# Side-chain swaps in a minibinder against a mussel C1q domain

A β-sheet surface that mixes methionine, valine and tyrosine with amides and charged groups poses a chemical problem: a binder must cover the greasy patches without stranding the polar groups between them. The site here was such a surface, on a C1q domain-containing protein from Dreissena polymorpha.

Target sequence: MFNARVLSGDYTFVRNQDVVFKEVLISEGGGYNSNTGHFTVSIPGVYMFNVQICSLHEQNSWFELVHNGSPLQKSAHFGGKGWNTCVDMQAYAKIALGGKVWVRSTSNSRMYADTDRWNTFAGMLIRI

Starting 64-residue minibinder: SEEVYVYEVDAPDSEEAGLIALRRLLEELPGDLSDYDIAGTPERDPKTNRVLSVTDRVRRRDDS

Predicted starting complex, target first:
Amino acid sequence: MFNARVLSGDYTFVRNQDVVFKEVLISEGGGYNSNTGHFTVSIPGVYMFNVQICSLHEQNSWFELVHNGSPLQKSAHFGGKGWNTCVDMQAYAKIALGGKVWVRSTSNSRMYADTDRWNTFAGMLIRI
Amino acid sequence: SEEVYVYEVDAPDSEEAGLIALRRLLEELPGDLSDYDIAGTPERDPKTNRVLSVTDRVRRRDDS
Repeated sequence: MFNARVLSGDYTFVRNQDVVFKEVLISEGGGYNSNTGHFTVSIPGVYMFNVQICSLHEQNSWFELVHNGSPLQKSAHFGGKGWNTCVDMQAYAKIALGGKVWVRSTSNSRMYADTDRWNTFAGMLIRI
Repeated sequence: SEEVYVYEVDAPDSEEAGLIALRRLLEELPGDLSDYDIAGTPERDPKTNRVLSVTDRVRRRDDS
């Protein structure tokens, strides 16, 4: 099991930029690399992943959750004059030994984090 | 091909909501969980911050 979040701030991403969740909250087994943003599987099985992305109003966010570079789930949020929002991406997939899972921007995107808005990436093994 | 399932739930977070929806989904699908790729979209009630629905897009994994 791992759970990580970005540090407080307003972040800008470009297409194909990996998201690095610098603050590791939980890391059982040590598979999440907070320097690259990649989770590497050491026990093959079916995993659940959950990503929460938050942005301010008028900010756009275009992200994907990928396994070895191929998308497991995508999200797109087009900001307007409405309220600040958070959106979730979730996936269940069979991952082989050494398989990598990470979050990647697919277009110019923003991400906003503060004490009340957490942008998180989590994963857990649910079946061997 | 992709099939879409929508589950009404009531959970404190997206992880619990996803697991509740998964248990129900597995009762509707043949075979085993490892046969499928599932992309889920939990949705929160903005008033309570509880997750009230999960939409699962399900695709059967074929090994050649």

All structures and effects on binding were computed, not measured in an experiment. In the starting model, the binder's first helix, its second strand and the loop between them met the target. Each design was made by swapping binder residues in the best design so far.

## E15F+L22F

Two helix residues became phenylalanine: Glu15, which lay against target Met48, and Leu22, which touched target Tyr92. Computed binding went down sharply.

Phe15 reached target Met48 and Met124, and Phe22 reached target Val46, Tyr92, Ile126 and Arg127. However, the binder shifted, gaining hydrogen bonds to target Gln90 and Lys94 but losing others to Asp88 and Tyr92, along with a salt bridge to Arg127. The added bulk probably displaced it.

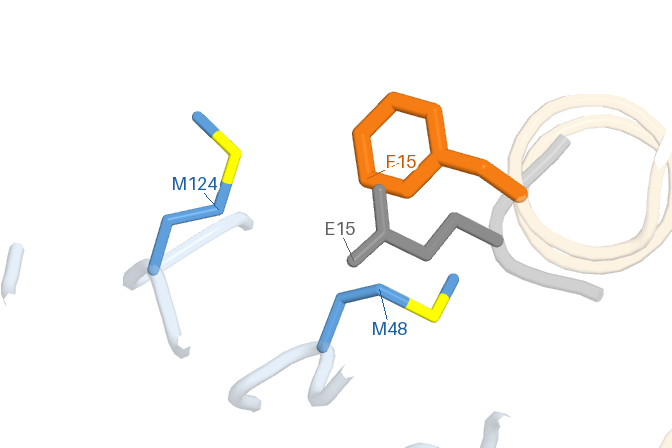
E15F beside target Met48 and Met124, with the old binder laid onto the new pose (old side chain gray, new orange, target residues blue). Throughout, dashed lines are the polar contacts of just the one model drawn; the description keeps to bonds found in a majority of the models.

## P42F

Binder Pro42, in the second strand, rested on target Asp88 and Gln90 and was swapped for phenylalanine. The design was far inferior to the start by the score. No reliable pose emerged; the ring may have been too large for this polar spot.

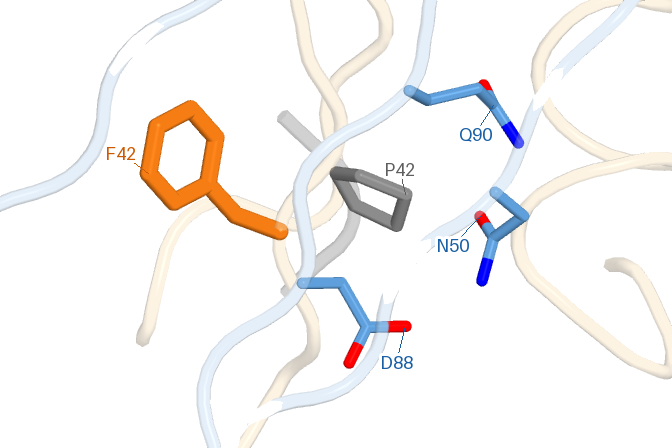
P42F laid onto the earlier pose, near target Asn50, Asp88 and Gln90.

## L26I

Isoleucine replaced Leu26, a binder helix residue with no lasting target contact. The calculation strongly disfavored the swap and could not place the binder with confidence. Contacts did not explain this, though β-branching can strain a helix.

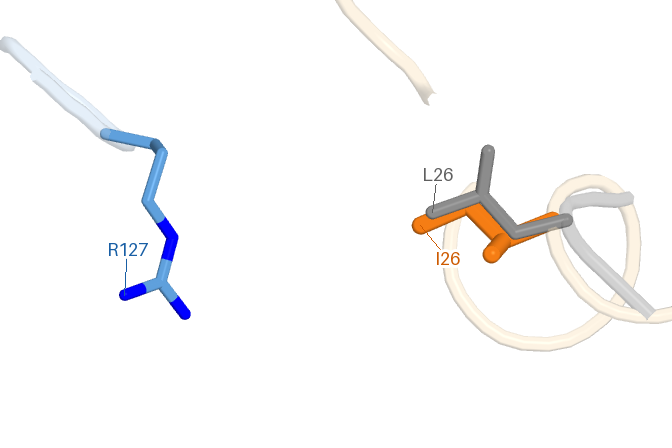
L26I with target Arg127.

## L26Y

The same binder leucine, lacking a steady target partner, became tyrosine. This design greatly underperformed the start in silico, and its placement was uncertain. Leucine's particular shape may have supported the binder's own fold.

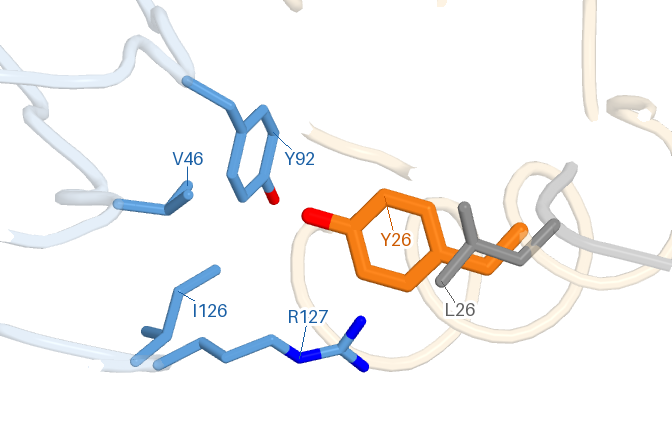
L26Y laid onto the earlier pose, near target Val46, Tyr92, Ile126 and Arg127.

## L33T+R44D

Binder Leu33, in the loop against target Val46 and Ile126, became threonine, while binder Arg44, which grazed target Gln52 and Asp88, became aspartate. Computed binding fell steeply, and no dependable pose remained. Lost hydrophobic cover or repulsion from target Asp88 could have been responsible, but the swaps were not separated.

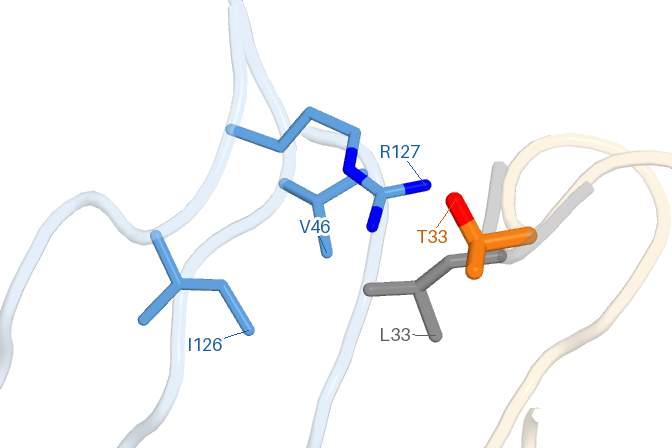
L33T laid onto the earlier pose, near target Val46, Ile126 and Arg127.

## P42D

Aspartate took the place of binder Pro42, over target Asp88 and Gln90. By the score, the result was far inferior to the start. The binding mode was unresolved. Like charges may have repelled, but phenylalanine's similar result suggested that losing the compact, rigid proline also mattered.

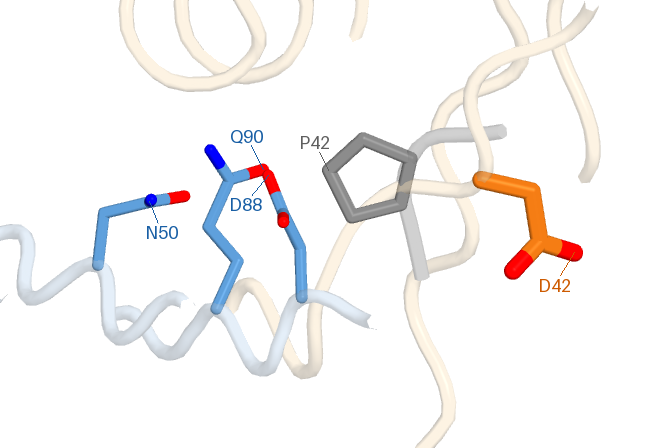
P42D laid onto the earlier pose, near target Asn50, Asp88 and Gln90.

## S14A

Alanine replaced binder Ser14, a helix residue that touched and hydrogen-bonded to target Asp88 and made a backbone hydrogen bond with target Gln90. Computed binding went up, and this became the best design so far.

Ala14 kept the packing and the backbone bond, giving up only the hydrogen bond to Asp88. Alanine's preference for helices, or the lower cost of burying a methyl group than a hydroxyl, may have outweighed that loss.

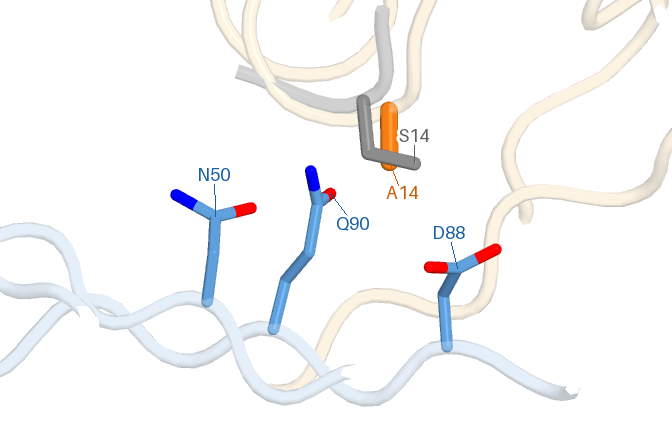
S14A with target Asn50, Asp88 and Gln90.

## L29I

With S14A carried forward, isoleucine replaced binder Leu29, a loop residue without a consistent target contact. The design underperformed by a wide margin in silico. Ile29 made no steady contact either, so the interface offered no explanation.

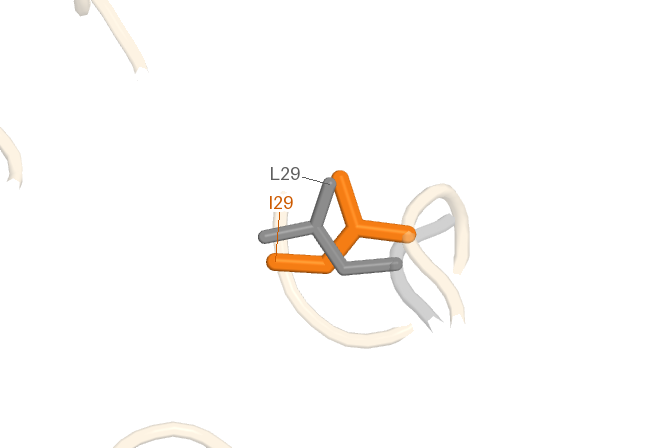
L29I, with no target residue close enough to be drawn.

## A14N+I38F

Binder Ala14, next to target Asp88 and Gln90, became asparagine. Binder Ile38, which leaned on target Tyr92 and paired with its backbone, became phenylalanine. The calculation heavily disfavored the pair relative to S14A and gave no trustworthy pose. Either larger side chain could have crowded the interface.

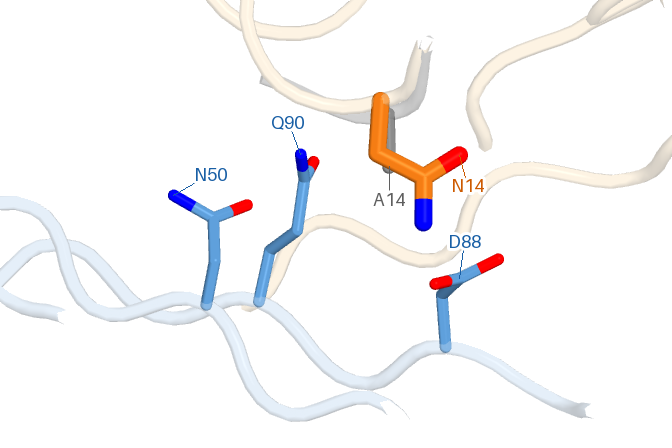
A14N laid onto the earlier pose, near target Asn50, Asp88 and Gln90.

## L22A+G40A

Alanine replaced both binder Leu22, which touched target Tyr92, and binder Gly40, whose backbone hydrogen-bonded to target Gln73 and the Gln90 backbone. Computed binding dropped far below that of S14A, with no settled pose. The swaps may have uncovered the tyrosine while crowding the paired strands.

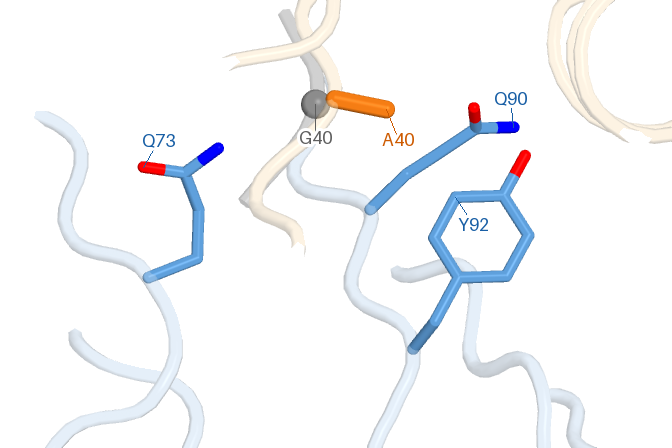
G40A with target Gln73, Gln90 and Tyr92.

## A39L+T41H

In the binder's second strand, Ala39 touched target Gln73 and Thr41 hydrogen-bonded to it; they became leucine and histidine, respectively. The design was much inferior by the score. Its contacts could not be assigned reliably, but extra bulk around the glutamine was a plausible cause.

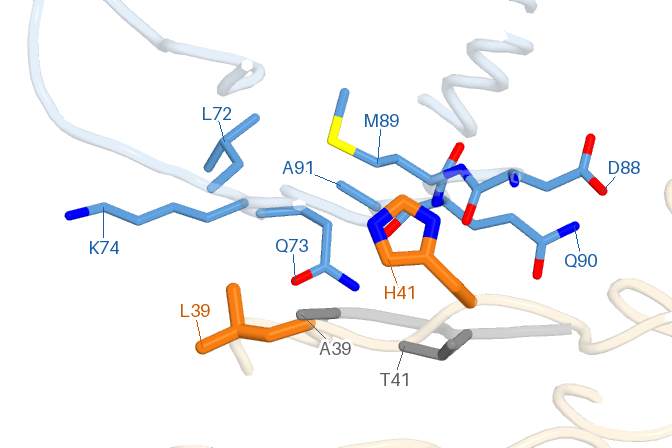
A39L+T41H laid onto the earlier pose, near target residues including Leu72, Gln73, Met89 and Gln90.

## G18L+G40A

Binder Gly18, in the helix, made a backbone hydrogen bond to target Tyr92 and became leucine. Binder Gly40, bonded to target Gln73 and Gln90, became alanine. In silico, the pair badly underperformed S14A and yielded no convincing pose. Both glycines probably allowed a close approach that side chains hindered.

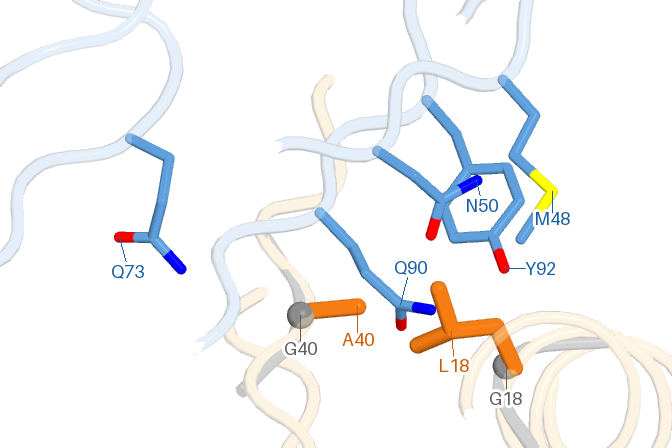
G18L+G40A laid onto the earlier pose, near target Met48, Asn50, Gln73, Gln90 and Tyr92.

## L26F

Phenylalanine replaced binder Leu26, which only brushed target Arg127 in the best design so far. Computed binding went down steeply, and the pose was uncertain. Isoleucine, tyrosine and phenylalanine had all fared alike, which pointed to a structural role for leucine.

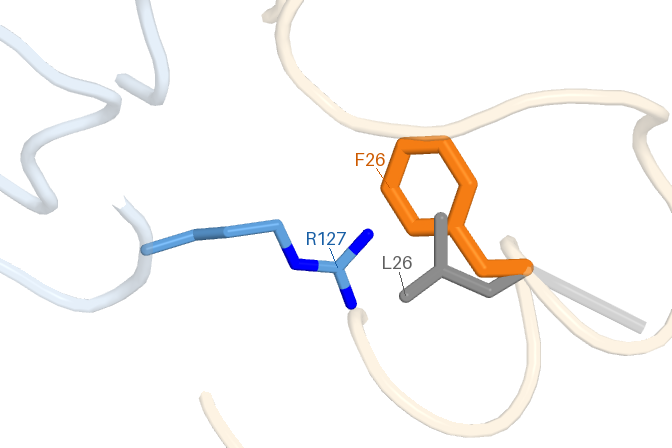
L26F laid onto the earlier pose, near target Arg127.

## P42R

Binder Pro42, seated on target Asp88 and Gln90, was swapped for arginine. The design was strongly disfavored by the calculation and had no well-defined pose. Even a charge complementary to Asp88 did not substitute for proline, suggesting that shape or backbone restraint counted for more.

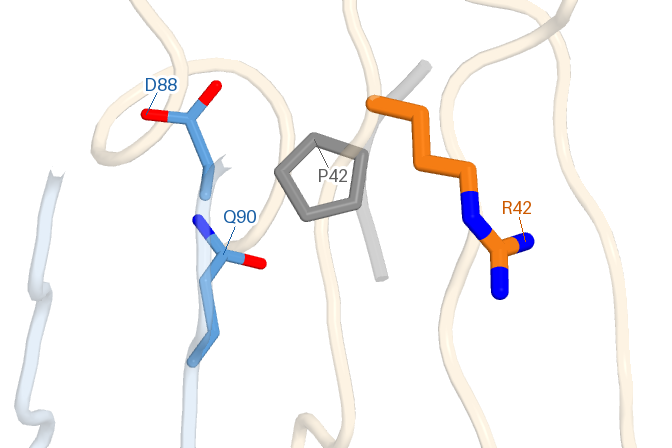
P42R laid onto the earlier pose, near target Asp88 and Gln90.

## G40A

Binder Gly40, with its backbone bonds to target Gln73 and Gln90, became alanine in a single swap. The design was inferior to S14A by the score.

Both bonds survived, so lost contacts did not explain the decline; the methyl group may have strained the fit. The larger losses in the paired designs implied that L22A and G18L had each added harm.

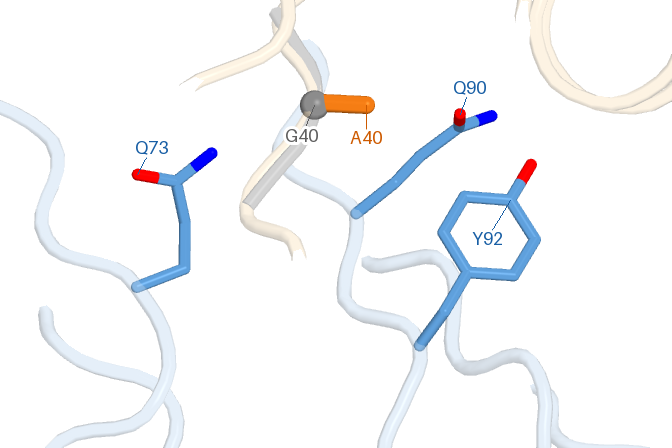
G40A with target Gln73, Gln90 and Tyr92.

## D37I+T41N

Binder Asp37, which skimmed target Tyr92, Ala93 and Lys94, became isoleucine, and binder Thr41, hydrogen-bonded to target Gln73, became asparagine. The design outperformed S14A in silico, and both swaps were kept.

Ile37 settled against target Leu72, while Asn41 lost the hydrogen bond and only grazed target Gln73, Asp88 and Met89. Elsewhere, binder Ser34 met target Lys94, and binder Arg59 hydrogen-bonded to the backbone of target Pro71 and Leu72. The hydrophobic contact and these added interactions probably helped, though neither swap was tested alone.

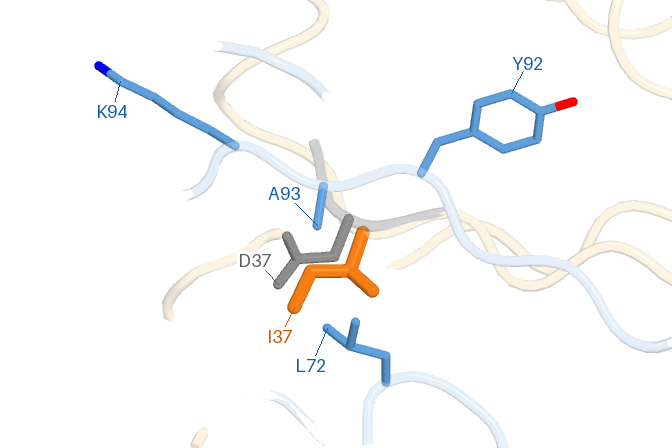
D37I with target Leu72, Tyr92, Ala93 and Lys94.

## S14A+D37I+T41N

The best design overall carried these three swaps. It was far superior to the start by the score, and its interface was predicted with confidence.

Final sequence: SEEVYVYEVDAPDAEEAGLIALRRLLEELPGDLSDYIIAGNPERDPKTNRVLSVTDRVRRRDDS

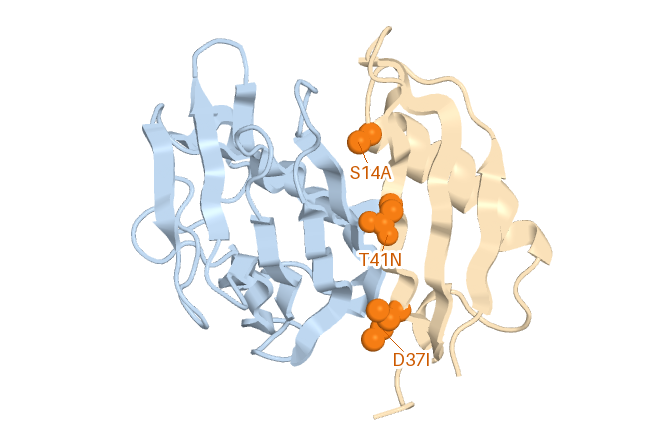
The whole final complex, with the target pale blue, the binder pale orange and side chains that differ from the start as orange spheres.

## What the predictions favored against this target

The predictions favored a binder strand paired closely with the target sheet, through backbone bonds from binder Ile38 and Gly40 to target Tyr92 and Gln90. Glycine was preferred to alanine at binder position 40, and proline at 42 to aromatic, acidic or basic replacements. Hydrophobic Ile37, facing target Leu72, was favored together with Asn41.

In the binder helix, the preferred pattern was small residues at 14 and 18, with Glu15 against target Met48 and Asn50, and Leu22 on target Tyr92. Binder Leu33 covered target Val46. Around this core, binder Asp32 and Arg44 formed modelled salt bridges with target Arg127 and Asp88, respectively, while binder Arg59 and Arg61 hydrogen-bonded to the target backbone.

The calculations argued against replacing binder Leu26 or Leu29, even with isoleucine, despite their scant target contact. They also disfavored combinations that added bulk at binder positions 15 and 22, 14 and 38, 39 and 41, or 18 and 40, as well as those that trimmed Leu22 or joined a polar residue at 33 with an acid at 44.